User: The target is 5-carboxymethyl-2-hydroxymuconate isomerase from Pseudomonadota: MPHLIIEYSPGLFQPDDLAPTLAEANAALVASGAIQKEADLKSRMIALDTIRVGTEDALRGFVYAQLRVLPGRSEETRAAMTACVADVLRKRCGRPPGMQVQLSVEIVEMERASYVKEVL
The starting binder is an antibody Fv: VH: QVQLVESGPALVKPTQTLTLTCSFSGFSLSTSIVSVSWIRQPPGKALEWLALILTSDTKYYSSSLKTRLTISKDTSKSQVVLTMTNMDPVDTATYYCARKSFNVDEGDRQSELWGRGTLVTVSS VL: QPVLTQPPSASGTPGQRVTISCSGSSSNLEFNGVSWYQQVPGTAPKLLIYGNDDRSSGVPDRFSGSKSATSASLAISGLQSEDEADYYCAANVIDGAIQRVFGGGTKLTVL
Where does it sit?

Model: On a largely helical surface spanning target P20 to S32 and E76 to K91, with loops at G33 to K37 and P71 to R73. Numbering is sequential along each chain, not by an antibody scheme. Every structure and binding effect here is a prediction, not an experimental finding.

User: Heavy T55 grazes target K91, and light D53 forms a salt bridge with target K37. Does a mutant with heavy T55S and light D53Y bind more tightly than the start?

Model: No, predicted binding is far weaker, with no reliable pose. Tyrosine cannot supply the negative charge that pairs with K37, a plausible cause, though T55S may contribute.

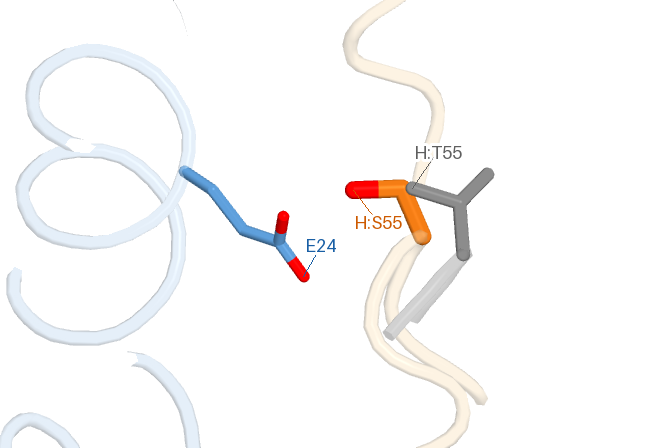
Heavy T55S overlaid on the earlier pose near target E24, with the old side chain gray, the new one orange and the target blue. The close-ups each come from a single predicted structure, whose polar contacts are dashed; a bond that most other predictions lack is treated as absent in the text.

User: Heavy R109 has no steady target contact, and light N52 hydrogen-bonds to target Q36. Would heavy R109Q with light N52M be preferred?

Model: Yes, it is predicted to bind better and becomes the running best. Heavy Q109 makes no steady contact either, while light M52 packs against target Q36 and K37. Light G51 loses its backbone hydrogen bond to K37, heavy T55 gains one to target K91, and light I98 reaches target A80. Methionine may suit the nonpolar stems of Q36 and K37, but the two substitutions share the credit.

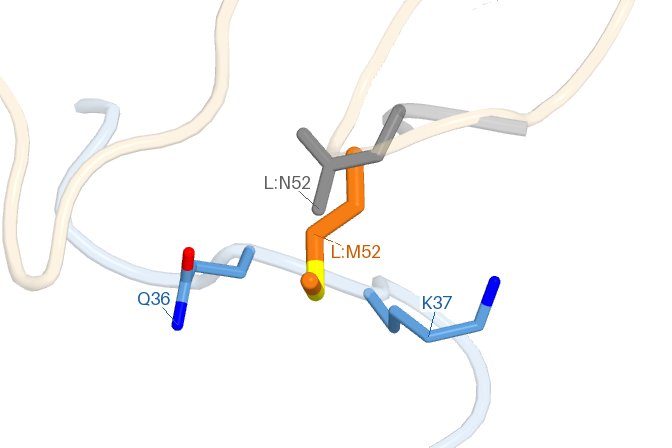
Light N52M beside target Q36 and K37.

User: Light I94, in CDR-L3, rests on target E76, T77 and A80. Is light I94V the better binder?

Model: Yes, it is predicted better and is carried forward. Valine keeps E76 and T77 but gives up A80. A smaller branched side chain may sit more easily against this helix, though the contacts alone don't explain the gain.

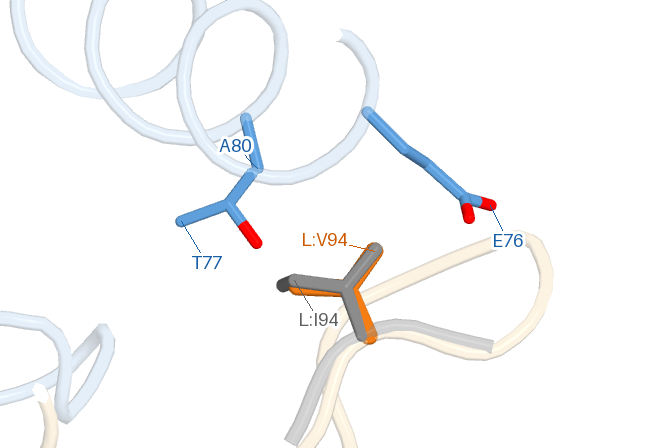
Light I94V beside target E76, T77 and A80.

User: Heavy D105, in CDR-H3, has no lasting hold on the target. Tell me whether heavy D105S affects binding.

Model: It doesn't appear to in the predictions, so the running best stays. Serine makes no steady contact either, suggesting that this charge matters little.

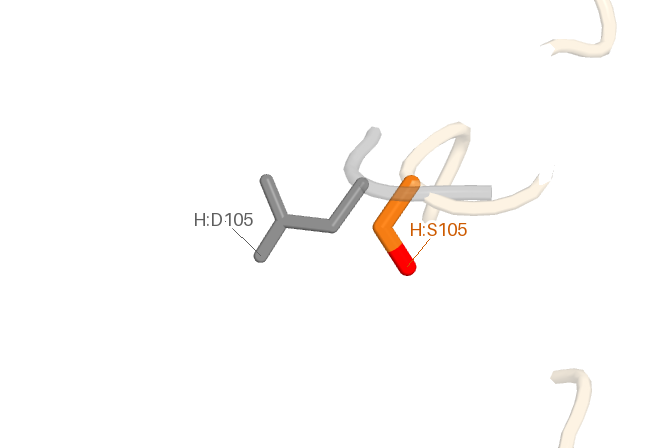
Heavy D105S, with no target residue close enough to draw.

User: Heavy D108 also lacks steady contact, while light M52 lies against target Q36 and K37. Is the binder worse after heavy D108S and light M52N?

Model: Yes, predicted binding is worse, and both are dropped. Heavy S108 gains no steady contact, while light N52 and G51 recover their hydrogen bonds to Q36 and K37. This fits methionine's packing being worth more than those bonds, although position 52 never changes alone.

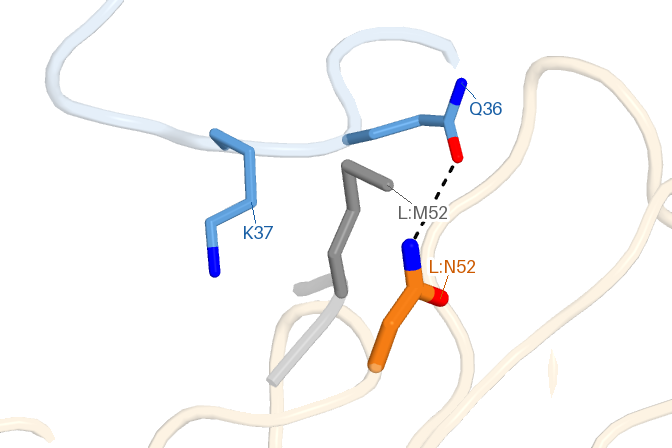
Light M52N beside target Q36 and K37.

User: In CDR-L1, light E30 has a backbone hydrogen bond with target Q36, and light N32 packs against target G33. Does light E30Q with N32W bind more tightly?

Model: No, modelled binding is much weaker, and no dependable pose emerges. Tryptophan may be too bulky so close to the target's loop, but the lost charge at light 30 could also matter.

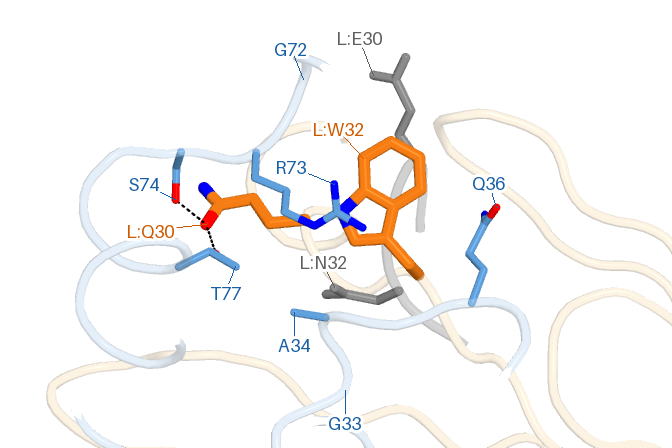
Light N32W and E30Q near target G33, A34, Q36, G72 and R73.

User: Heavy L54, in CDR-H2, sits on target A28 and A31. Would heavy L54Y be preferred?

Model: No, the predictions strongly favor the running best, and the mutant has no convincing placement. The two alanines offer a small nonpolar patch, which probably suits leucine better than a longer side chain with a polar tip.

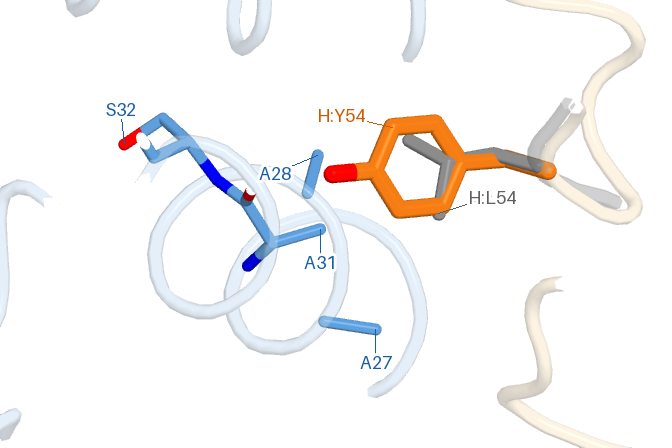
Heavy L54Y overlaid on the earlier pose near target A27, A28, A31 and S32.

User: Light L29 only brushes target Q36. Is light L29V the better binder?

Model: No, it is predicted far worse, without a settled pose. So faint a contact doesn't explain that. Leucine may instead support the shape of CDR-L1, whose neighboring residues meet the target.

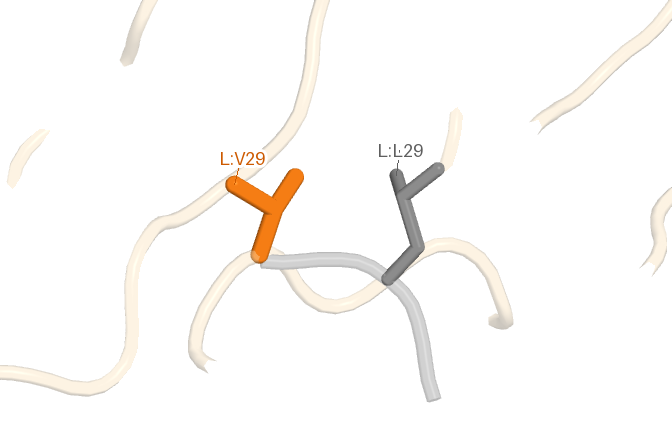
Light L29V overlaid on the earlier pose, with no target residue close enough to draw.

User: Heavy I33 packs against target A23 and E24, and light D53 pairs with target K37. Tell me whether heavy I33L with light D53Q affects binding.

Model: It seems to: predicted binding weakens sharply, leaving no trustworthy pose. As with D53Y, the charge facing K37 is gone, which points toward the salt bridge. Both mutants carry a second substitution, however, and leucine could fit the helix poorly.

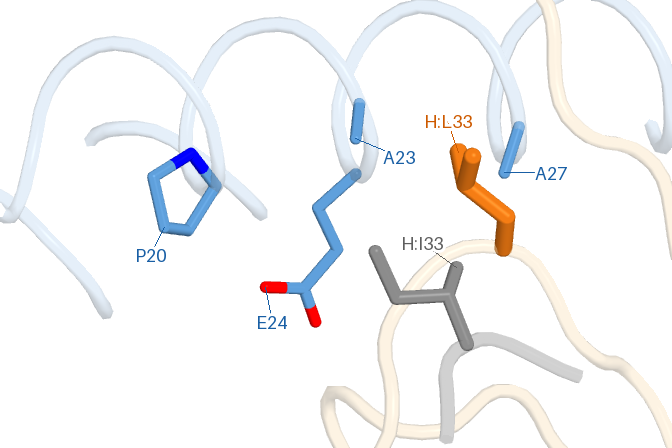
Heavy I33L overlaid on the earlier pose near target P20, A23, E24 and A27.

User: In CDR-H3, heavy K100 grazes target V30, and heavy F102 covers target A27, V30 and A31. Is the binder worse after heavy K100Q and F102Y?

Model: No, it is predicted to bind better and becomes the running best. Heavy Y102 covers the same three residues, while heavy Q100 has no steady contact. The aromatic packing survives, but no new contact explains the gain. The added hydroxyl or the removal of a charge near a nonpolar patch could be responsible.

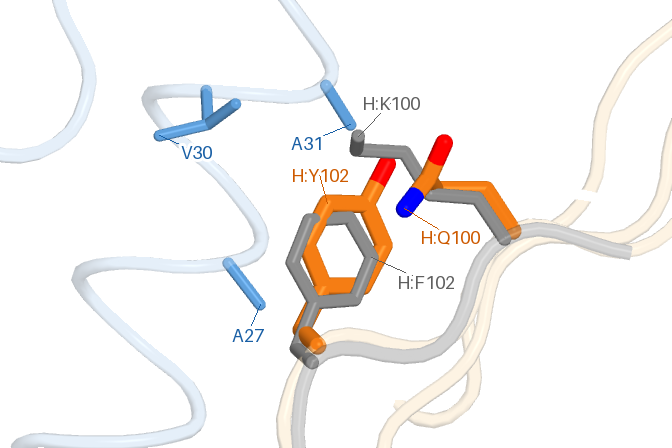
Heavy F102Y and K100Q near target A27, V30 and A31.

User: Light L29 skims target Q36, and light G33 shares a backbone-to-backbone hydrogen bond with the target's own G33. Does light L29I with G33S bind more tightly?

Model: No, computed binding is far weaker, and the pose is uncertain. A side chain at light 33 might disturb the close backbone pairing, but position 29 has already looked sensitive, so either could be the cause.

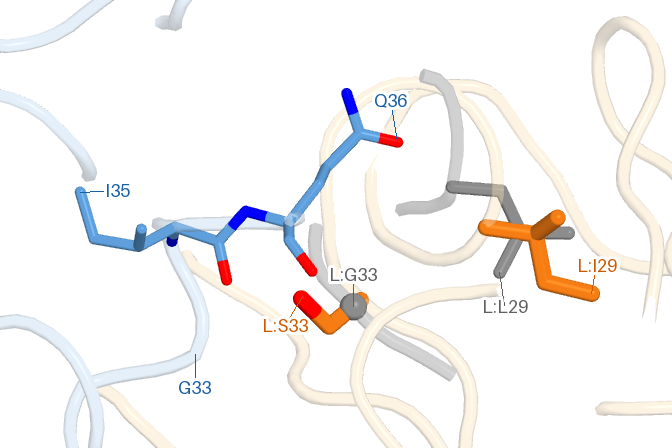
Light G33S and L29I overlaid on the earlier pose near target G33, I35 and Q36.

User: Heavy L54 rests on target A28 and A31. Light N92 hydrogen-bonds to the backbone of target A31 and S32 and packs against target S32 and G33. Would heavy L54K with light N92L be preferred?

Model: No, the running best is predicted to bind much better, and the mutant finds no reliable pose. Lysine, like tyrosine, brings a longer, polar-tipped side chain to the alanines, while leucine cannot make asparagine's hydrogen bonds. Either could account for the loss.

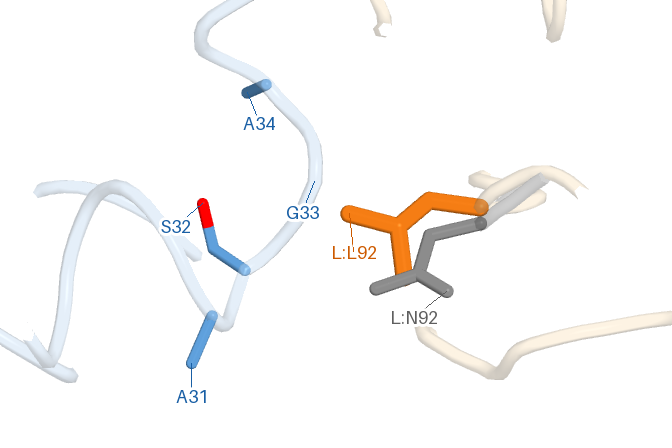
Light N92L overlaid on the earlier pose near target A31, S32, G33 and A34.

User: Heavy T58 hydrogen-bonds to target D87, and light E30 has its backbone bond with target Q36. Is heavy T58F with light E30N the better binder?

Model: No, it is predicted far worse, with no clear placement. Phenylalanine has no hydroxyl to offer D87. This is also the second poorly faring mutant to remove the charge at light 30, though neither isolates that change.

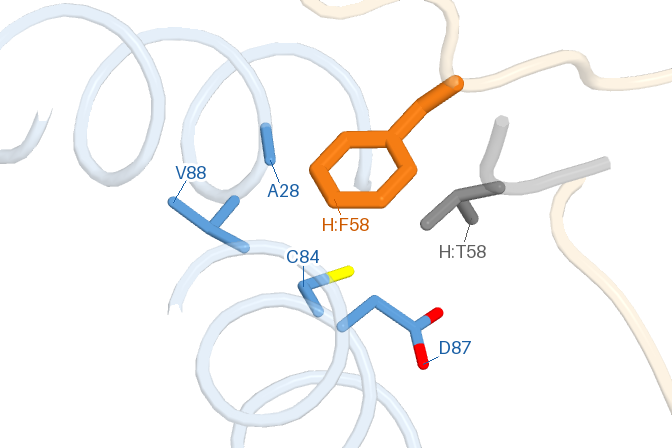
Heavy T58F near target A28, C84, D87 and V88.

User: Light L29 makes only its faint contact with target Q36. Tell me whether light L29I alone affects binding.

Model: It seems to: predicted binding weakens greatly, with no dependable pose. Isoleucine matches leucine's size but, like valine, branches next to the backbone, so shape probably matters within this loop. L29I alone could therefore explain the earlier result with light G33S, leaving serine's effect unknown.

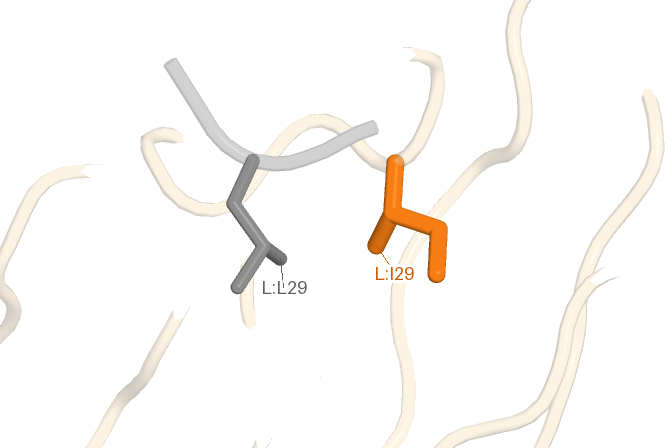
Light L29I overlaid on the earlier pose, with no target residue close enough to draw.

User: Which design comes out best overall?

Model: The one carrying heavy K100Q, F102Y and R109Q with light N52M and I94V. It is predicted to bind far better than the start, with moderate confidence in its interface.
Its sequence is: VH: QVQLVESGPALVKPTQTLTLTCSFSGFSLSTSIVSVSWIRQPPGKALEWLALILTSDTKYYSSSLKTRLTISKDTSKSQVVLTMTNMDPVDTATYYCARQSYNVDEGDQQSELWGRGTLVTVSS VL: QPVLTQPPSASGTPGQRVTISCSGSSSNLEFNGVSWYQQVPGTAPKLLIYGMDDRSSGVPDRFSGSKSATSASLAISGLQSEDEADYYCAANVVDGAIQRVFGGGTKLTVL

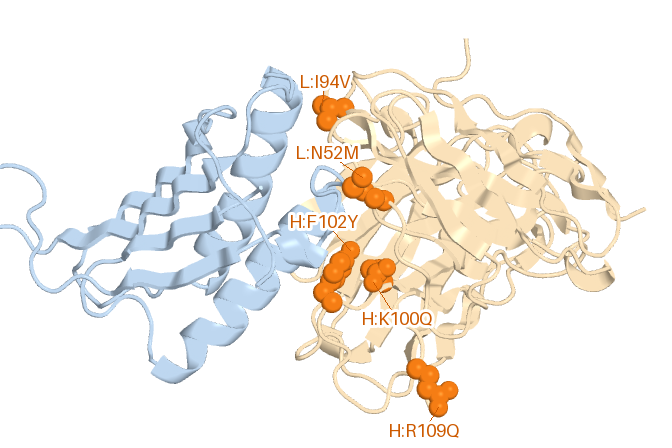
The final complex, with the target pale blue, the binder pale orange and side chains that differ from the start as orange spheres.

User: What does this target want from a binder?

Model: The predictions favor nonpolar packing along the target helix from A23 to A31, with isoleucine at heavy 33, leucine at heavy 54 and an aromatic ring at heavy 102. On the helix from E76 to K91, they favor a compact valine at light 94, and the best design keeps hydrogen bonds from heavy T58 to target D87 and heavy T55 to target K91.

Around target Q36 and K37, the favored design has methionine at light 52, acidic residues at light 53 and 54, and hydrogen bonds from light E30 and K67. Light N92 and G33 hold the target's backbone from A31 to G33.

The clearest things to avoid are tyrosine at heavy 54 and valine or isoleucine at light 29, each predicted to be very costly alone. On the weaker evidence of paired substitutions, the predictions also discourage removing the charge at light 30 or 53, adding bulk at light 32, and making heavy 58 or light 92 nonpolar.